# Tuning a nanobody against a Cytophagales thioredoxin family protein

Target, a thioredoxin family protein from Cytophagales (possibly one domain of it): MKKASATQPNTALRSAQSAVLLIFFMPANLNTHPHRALLTALAESIQAQFGSHLRVLQIDEVENPDVMSSFGITETPTFVLVKQGVELWRQVGICTEKVLVSLIRQHLTDNK

Starting binder, a 119-residue nanobody (VHH): QVQLVESGGGLVQAGGSLRLSCGASGTDTGFDVMGWYRQASGKQRELVASILLSGRTSYADSVKGRFTISRDNAKNTVYLQMNSLKPEDTAVYYCKAARFTTRGLDVYWGQGTQVTVSS

Here is the predicted structure of the unmutated complex.
């Protein structure tokens, strides 16, 4: 397993070097439950396709309003791709898996 | 283990200023989001300000223009400069830090520091 000690003195302690896809979910309630289930399935599918190259995180407004606010999320769902603390791309609103996967691949390739 | 320790709270007159600090120990890994929450007696905890690793900030409407959040990533520390304090700012202020991991979002909270603004 890797040790993360080599660059610890710089401006940031190490976050994972792989990219992160943040999926900002609508609040959990009876009206949103089916939509949240579809987003979870989408998140799991994307995670499976990218493996260790992408971390897919589901962000709930109720549990983590600071994350929502920090990224300026005003509509849900929203998808944000981040690498090494830098936002590379975002998609506001529902989007098909095919479109999301294509955009993620494009941005990961362009920034290698 | 990761521990967040707040300092800088206290009693201050309306119109005064305080600077809160929150240092993290027990980790050599930084945080993707750091921020401050507050909880007044009998009320729910509310977000005050947050700052991303990139330096992007966000503020509650009630504190915009009066409070400034900043971070020192080398020290794994977040600060809240509170100016033009009002009695309604009286609360326990909690530091929060979060990082993105393969298992999800790791979240840590401090124990809180009391800020009391007298009229």
């Amino acid at each position: 397993m890797k040790k993360a000690s080599a660059t610890q003195p710089n401006t940031a302690l190490r976050s994972a070097q792989s990219a992160v896809l943040l999926i900002f979910f609508m609040p959990a309630n009876l009206n949103t439950h089916p939509h949240r289930a579809l987003l979870t399935a989408l998140a799991e599918s994307i995670q499976a396709q990218f493996g260790s190259h992408l971390r897919v995180l589901q962000i709930d407004e109720v549990e983590n309003p600071d994350v929502m606010s920090s990224f300026g999320i005003t509509e849900t769902p929203t998808f944000v791709l981040v690498k090494q603390g830098v936002e590379l791309w975002r998609q506001v609103g529902i989007c098909t898996e095919k479109v999301l996967v294509s955009l993620i691949r494009q941005h990961l390739t362009d920034n290698k | 283990q990761v521990q967040l320790v707040e300092s800088g709270g206290g009693l201050v007159q309306a119109g005064g200023s305080l600077r809160l600090s929150c240092g993290a120990s027990g980790t050599d890994t930084g945080f993707d989001v750091m921020g401050w929450y507050r909880q007044a007696s009998g009320k729910q905890r509310e977000l005050v300000a947050s700052i991303l690793l990139s330096g992007r900030t966000s503020y509650a409407d009630s504190v915009k223009g009066r409070f400034t959040i900043s971070r020192d990533n080398a020290k794994n520390t977040v600060y809240l400069q509170m100016n033009s304090l009002k009695p309604e700012d009286t609360a326990v202020y909690y530091c929060k830090a979060a990082r993105f991991t393969t298992r999800g979002l790791d979240v840590y909270w401090g124990q809180g520091t009391q800020v009391t603004v007298s009229s």

The site on the target included a helical stretch (Pro65, Asp66, Val67, Ser69, Ser70, Phe71), strand residues both hydrophobic (Val20, Leu22, Leu57) and charged (Arg55, Glu87, Arg90), and loop residues such as Arg14, Asn64, Gln84 and Gly85. Numbering is sequential along each chain and follows no antibody scheme.

All structures and binding outcomes here were computed predictions, and none was measured in an experiment. Each variant was made from the best design so far, the incumbent, and compared with it.

## 1. Leu53Glu and Thr102Asp

Acidic side chains replaced the binder's Leu53 in CDR2 and Thr102 in CDR3. Neither old residue had assignable contacts, because the starting design could not be placed reliably on the target.

The variant ranked about the same, and the starting design remained the incumbent. Its placement was still uncertain, leaving no interface to interpret.

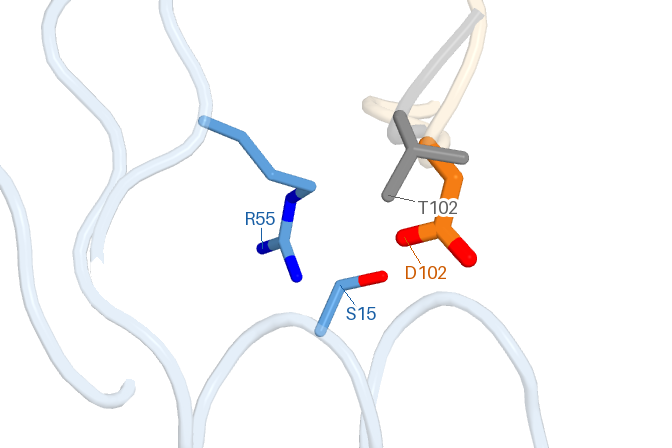
Thr102Asp with target Ser15 and Arg55, showing the old side chain in gray, the new one in orange and target residues in blue. In every panel, a dashed line is a polar contact in that particular model; the discussion ignores those that don't recur across predictions.

## 2. Gly30Ile and Thr102Ser

Gly30 in CDR1 became isoleucine, and Thr102 was trimmed to serine. Neither had a defined partner beforehand.

This pair ranked higher and became the incumbent. The nanobody now adopted a credible pose, with Ser102 grazing target Arg55 and Ile30 making no consistent contact. Such sparse contacts did not explain the gain, although either mutation may have changed the shape of its loop.

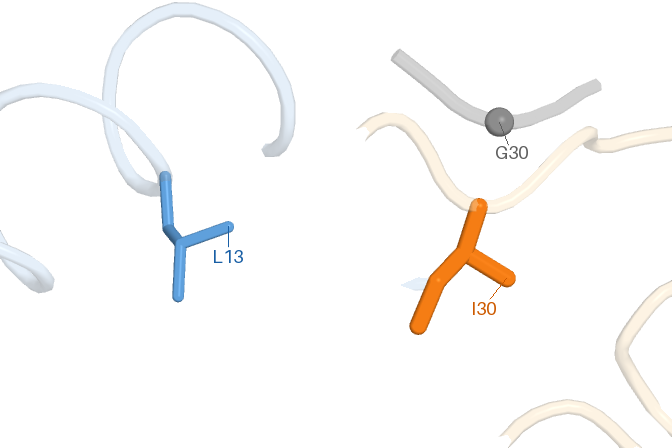
Gly30Ile, shown with target Leu13.

## 3. Leu52Trp and Arg56Val

In CDR2, tryptophan replaced Leu52, which rested against target Ser70 and Phe71, and valine replaced Arg56, which lay near another positive charge, target Arg90.

Predicted binding was far weaker, and the variant no longer had a reliable pose. The indole may have been too bulky, or Arg56 may have been useful despite the nearby charge. The two effects could not be separated.

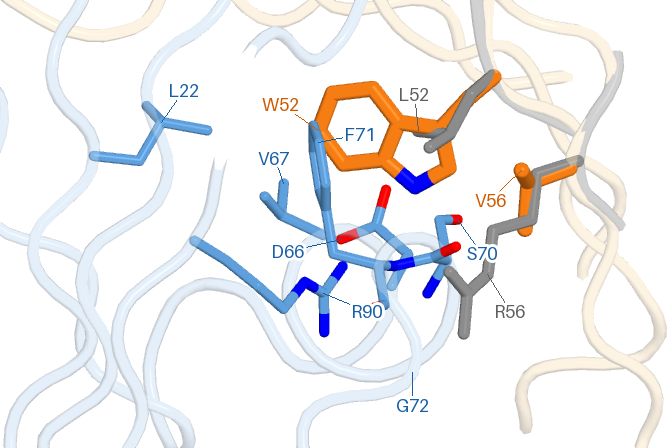
Leu52Trp and Arg56Val laid onto the incumbent's pose, with target residues including Ser70, Phe71 and Arg90.

## 4. Thr29Phe and Leu53Arg

Thr29 in CDR1, which had no regular partner, became phenylalanine. Leu53, which lay against target Gly85, became arginine.

The variant was predicted to bind more tightly, and both mutations were carried forward. Phe29 found no lasting contact, while Arg53 lay along target Gln84 as well as Gly85. The binder's Arg56 also gained a hydrogen bond to the backbone of target Ser70 and packing against Phe71. A long polar side chain plausibly suited the target loop better than leucine, though Phe29 could have contributed indirectly.

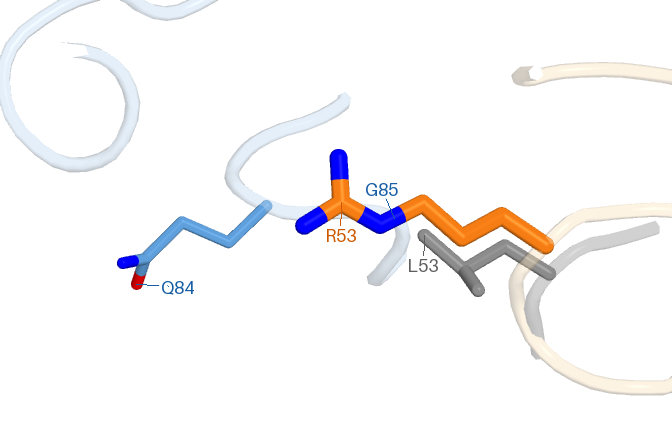
Leu53Arg beside target Gln84 and Gly85.

## 5. Asp28Thr

Threonine replaced Asp28, a CDR1 residue with no consistent target contact.

The design ranked lower and was dropped. Thr28 did not engage the target either, but the pose shifted. The binder's Tyr37 and Leu47 met target Pro65, and its Ser50 hydrogen-bonded to the backbone of target Asp66, while Arg56 came off target Phe71. The cost was presumably indirect, and these mixed changes gave no clear cause.

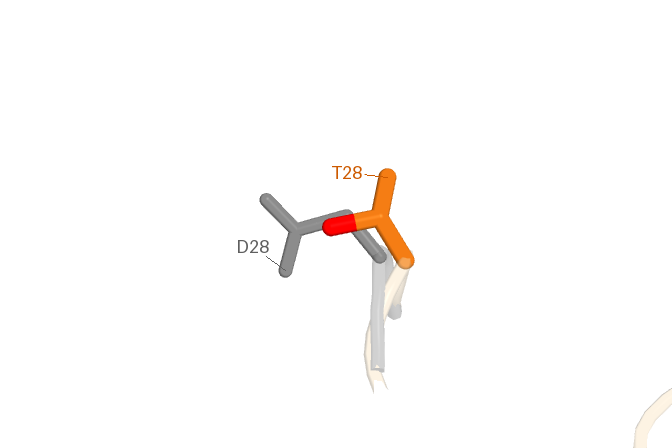
Asp28Thr, with the old binder laid onto the new pose and no target residue near enough to draw.

## 6. Thr101Gly

This mutation removed the side chain of Thr101 in CDR3, which brushed target Arg55 and Leu57.

The variant ranked far higher and took over as incumbent. Gly101 kept the same light contacts, and the gains appeared elsewhere: binder Ser50 hydrogen-bonded to the backbone of target Asp66, and binder Leu105 settled against target Ile59. Glycine allows backbone angles that a beta-branched threonine disfavors, so it may have let CDR3 relax and the whole nanobody seat better.

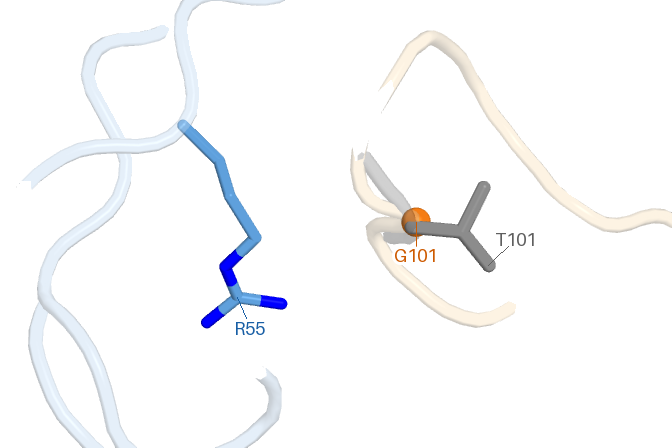
Thr101Gly next to target Arg55.

## 7. Leu105Phe

Leu105 in CDR3, which sat against target Ile59 and Asn64, was exchanged for phenylalanine.

This single change was predicted to weaken binding greatly, and no dependable pose remained. Both side chains are hydrophobic, so shape was the likely problem. A larger, rigid ring may not have fitted where leucine did.

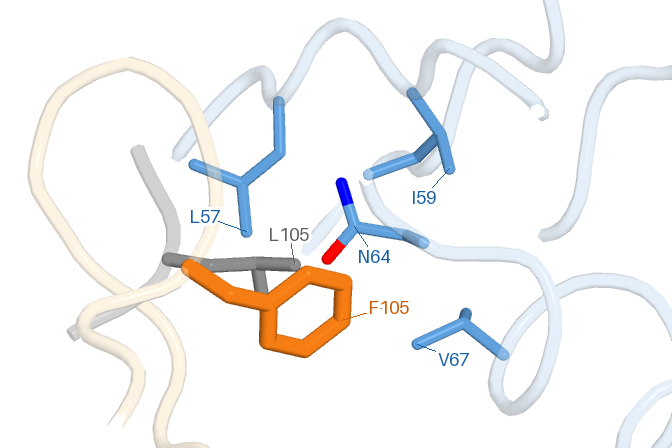
Leu105Phe among target Leu57, Ile59, Asn64 and Val67.

## 8. Ser50Leu and Ser102Leu

Two binder serines became leucine. Ser50 in CDR2 nestled against target Asp66 and hydrogen-bonded to its backbone and to Ser70, while Ser102 only skimmed target Gln47, Arg55 and Leu57.

The variant ranked far lower and could not be placed with confidence. Leucine adds bulk and has no hydroxyl, which made position 50 the likelier cause, though Ser102Leu could not be cleared.

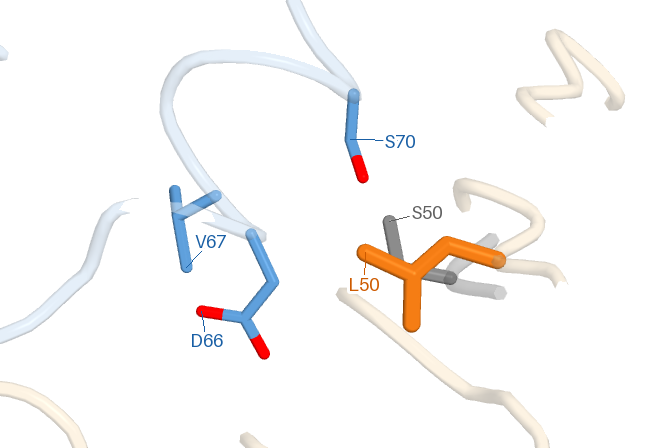
Ser50Leu with target Asp66, Val67 and Ser70.

## 9. Ser50Gln and Gly101Arg

Glutamine replaced Ser50, the hydrogen-bonding partner of target Asp66 and Ser70. Arginine replaced Gly101, which lightly touched target Arg55 and Leu57.

Modelled binding was far weaker, with no trustworthy pose. Glutamine can form hydrogen bonds but may have been too long for this spot. Arg101 could also have hurt, by restricting the loop or by bringing positive charge near target Arg55.

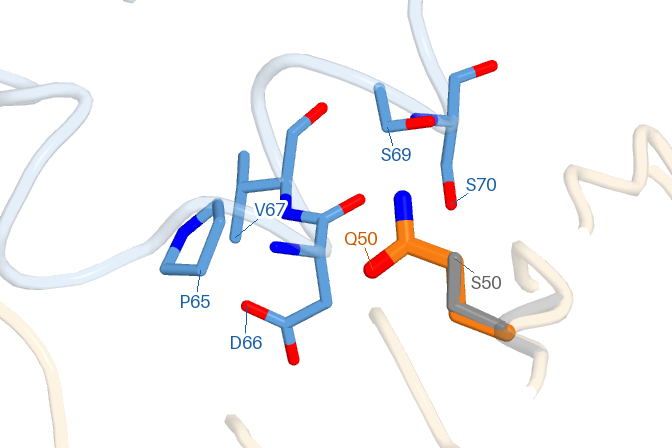
Ser50Gln laid onto the incumbent's pose, with target residues including Asp66, Ser69 and Ser70.

## 10. Ser50Thr and Ser58Asp

Ser50, against target Asp66 and Ser70, gained a methyl group as threonine. Ser58, a CDR2 residue that touched and hydrogen-bonded to target Ser69, became aspartate.

The pair ranked far below the incumbent. Thr50 lay against target Ser69 and Ser70 and kept the hydrogen bond to Ser70, but lost hold of Asp66. Asp58 retained the serine's contacts. Losing Asp66 was a plausible cause, although the added negative charge near an acidic helix might also have counted.

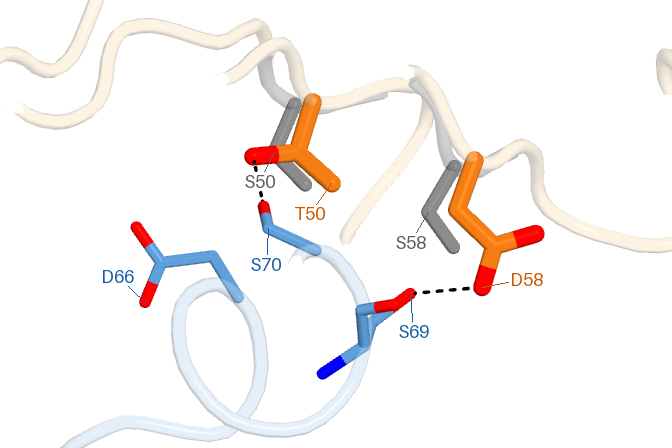
Ser50Thr and Ser58Asp with target Asp66, Ser69 and Ser70.

## 11. Asp28Asn and Ser102Asn

Asparagine went in for both Asp28, which by now grazed target Arg14, and Ser102, which skimmed target Gln47, Arg55 and Leu57.

Predicted binding was essentially unchanged, so the incumbent stayed. Asn28 had no persistent contact, and Asn102 kept the same faint ones. Both positions seemed peripheral enough to accept a modest polar swap.

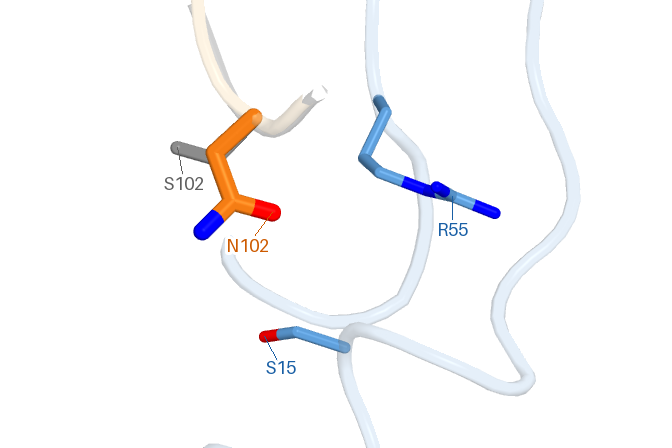
Ser102Asn with target Ser15 and Arg55.

## 12. Arg53Ser and Gly104Pro

Arg53, lying along target Gln84 and Gly85, was shortened to serine. Gly104 in CDR3, just touching target Leu57, became proline.

This variant ranked lower. Ser53 only brushed Gly85, Pro104 had no steady partner, and binder Ser58 lost its hydrogen bond to target Ser69. New packing of binder Phe100 on target Val67, and of Leu105 on target Leu57, apparently did not compensate. Either the shorter reach at 53 or the stiffer backbone at 104 could have been responsible.

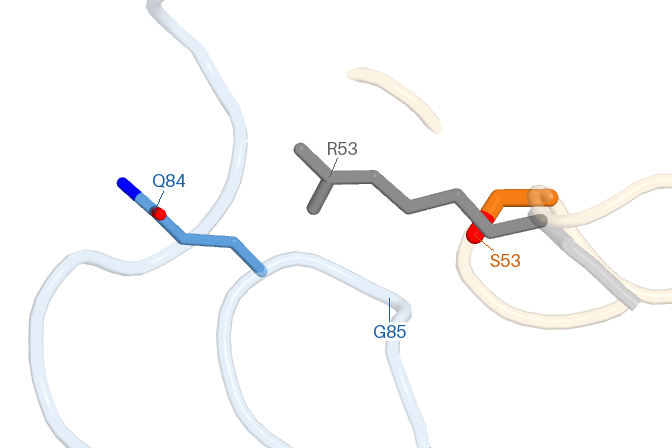
Arg53Ser beside target Gln84 and Gly85.

## 13. Asp28Thr

Threonine again replaced Asp28, this time in an incumbent that carried Gly101 and in which the aspartate lightly touched target Arg14.

The variant ranked about level and was not kept. Thr28 made no consistent contact. The same mutation had ranked lower in variant 5, so Gly101 may have made the pose less sensitive to this CDR1 change.

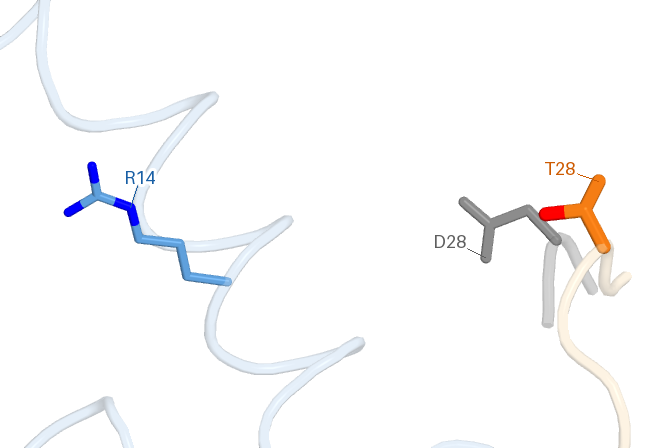
Asp28Thr with target Arg14.

## 14. Arg56Asn and Lys96Thr

Asparagine replaced Arg56, which hydrogen-bonded to the backbone of target Ser70 and leaned on Phe71, near Arg90. Threonine replaced Lys96 in CDR3, which lay against target Asp66 in a salt bridge.

The design was predicted to bind far more weakly, and its placement became uncertain. The shorter, neutral side chains probably gave up holds at both ends of the helical stretch, though the share of each was unknown.

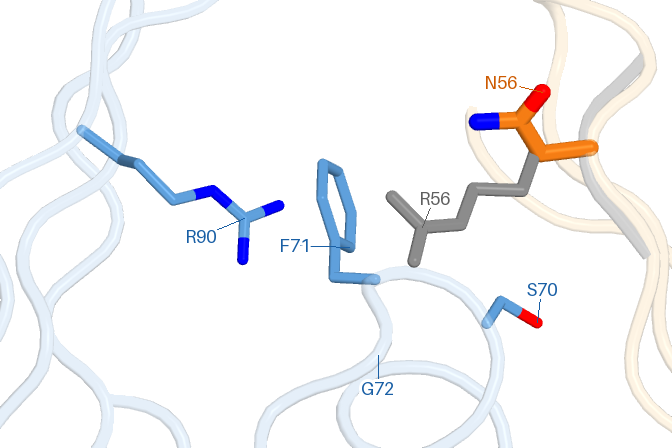
Arg56Asn laid onto the incumbent's pose, with target Ser70, Phe71, Gly72 and Arg90.

## 15. Val33Leu and Arg56Tyr

Val33 in CDR1, in slight contact with target Asp66 and Val67, grew to leucine. Arg56, against target Ser70 and Phe71, became tyrosine.

The result ranked far lower. Leu33 pressed more fully on Asp66 and Val67, but binder Ser50 lost its packing and backbone hydrogen bond with Asp66. Tyr56 rested on Ser70 without the arginine's hydrogen bond or Phe71 contact. Leucine may have crowded Ser50 away from Asp66, and tyrosine seemed a poor stand-in for arginine.

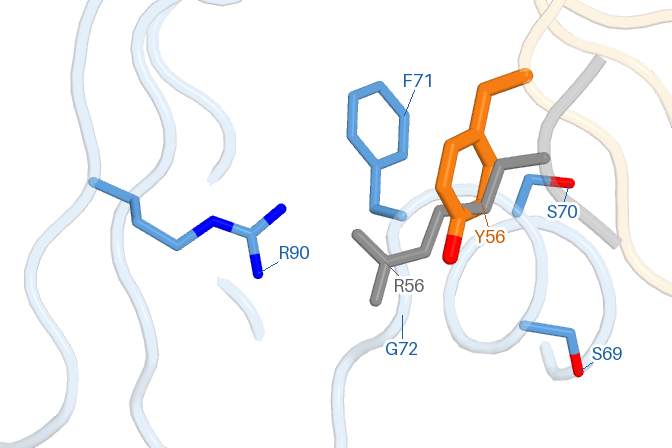
Arg56Tyr with target residues including Ser70, Phe71 and Arg90.

## 16. Val33Arg and Arg56Ser

Here Val33, at the edge of target Asp66 and Val67, became arginine, while Arg56, the partner of target Ser70 and Phe71, became serine.

Computed binding fell sharply, and no reliable pose emerged. Although an arginine could in principle pair with Asp66, there may have been no room for it, and serine probably could not reach the contacts that Arg56 had made.

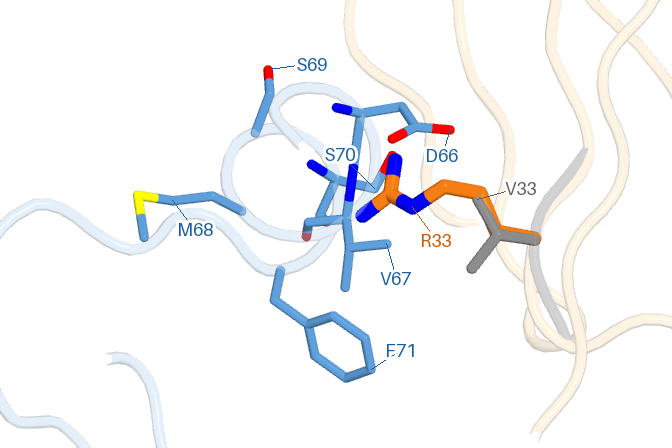
Val33Arg laid onto the incumbent's pose, with target residues including Asp66, Val67 and Ser70.

## 17. Ser54Asp and Gly104Arg

Ser54 in CDR2, which grazed target Gly85, became aspartate. Gly104, which grazed target Leu57, became arginine.

The variant ranked higher and became the incumbent. Both new residues kept those marginal contacts, but binder Arg56 traded its hydrogen bond to the target Ser70 backbone for a salt bridge with Glu87. Asp54 may have helped reorient that nearby arginine, although neither mutation was tested alone.

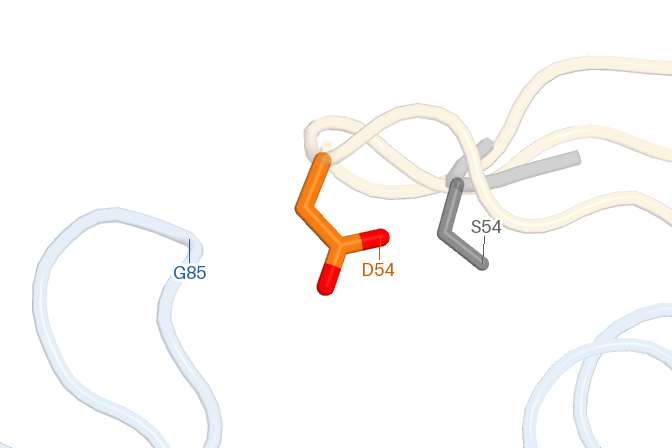
Ser54Asp next to target Gly85.

## 18. Ile30Leu and Leu52Phe

Ile30, without a regular partner, became leucine. Leu52, resting on target Ser70 and Phe71, became phenylalanine.

Predicted binding stayed about the same, and the incumbent was retained. Leu30 met target Leu13 and formed a backbone-to-backbone hydrogen bond with Arg14, while Phe52 lay against target Phe71 and Gly85. The binder's Asp28, Val33 and Arg56 gained packing on target Arg14, Asp66 and Ser70, respectively, but Ser50 lost its hydrogen bond to Ser70. That loss may have offset the added contacts.

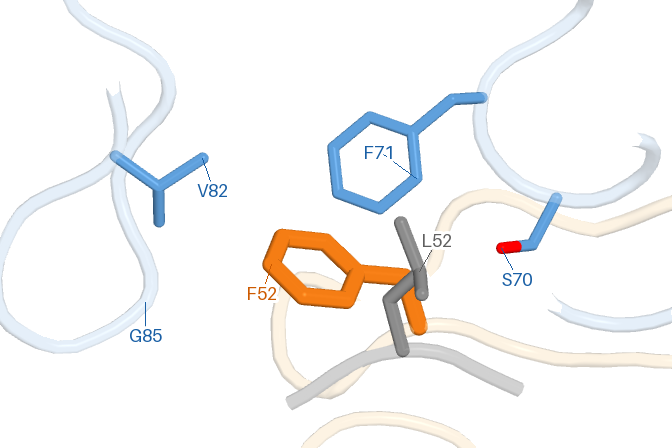
Leu52Phe with target Ser70, Phe71, Val82 and Gly85.

## The overall best and what the target wants

Variant 17 was the best design and ranked far higher than the start, with a confidently predicted interface. It carried Thr29Phe, Gly30Ile, Leu53Arg, Ser54Asp, Thr101Gly, Thr102Ser and Gly104Arg.

Final sequence: QVQLVESGGGLVQAGGSLRLSCGASGTDFIFDVMGWYRQASGKQRELVASILRDGRTSYADSVKGRFTISRDNAKNTVYLQMNSLKPEDTAVYYCKAARFGSRRLDVYWGQGTQVTVSS

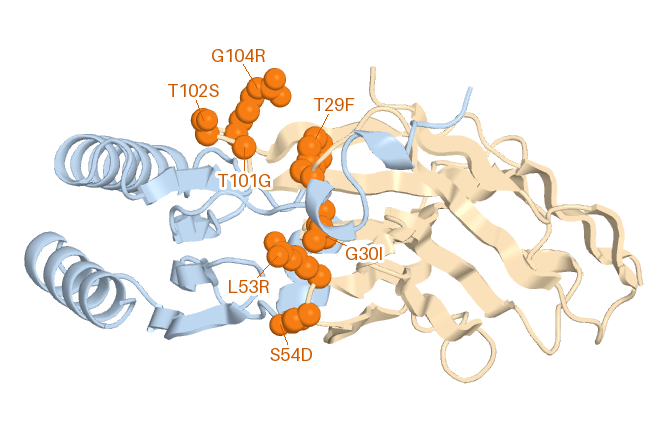
The whole final complex, with the target in pale blue, the binder in pale orange and side chains that differ from the start as orange spheres.

Most of the modelled interface came from residues present all along. Target Asp66 was held by a salt bridge from binder Lys96 and hydrogen bonds from Tyr37 and Ser50, while the framework's Tyr37 and Leu47 covered target Pro65. Binder Phe100 lay on the hydrophobic patch of target Val20, Leu22, Leu57 and Phe71, and Leu105 met target Leu57 and Asn64. In CDR2, Leu52 and Arg56 shared target Phe71, with Arg56 also pairing with target Glu87. Tyr37, Leu47 and Phe100 were never mutated, so their importance rested on contacts alone.

The predictions most directly favor glycine over threonine at binder position 101 and leucine over phenylalanine at 105, since single mutations isolated both. With the caution that paired mutations require, they also favor a small hydroxyl side chain at 50 (serine), arginine at 53 and 56, lysine at 96 and a compact valine at 33. Position 52 suits leucine and appears to tolerate phenylalanine, and Asp54 with Arg104 is favored as a pair.

The predictions argue against added bulk at 33, 50 or 105 and against replacing Arg56 or Lys96, as every variant containing such a change ranked far lower. They favor preserving the close fit around target Asp66, Ser70 and Phe71, and seeking gains at neighboring loop positions that may help those contacts form.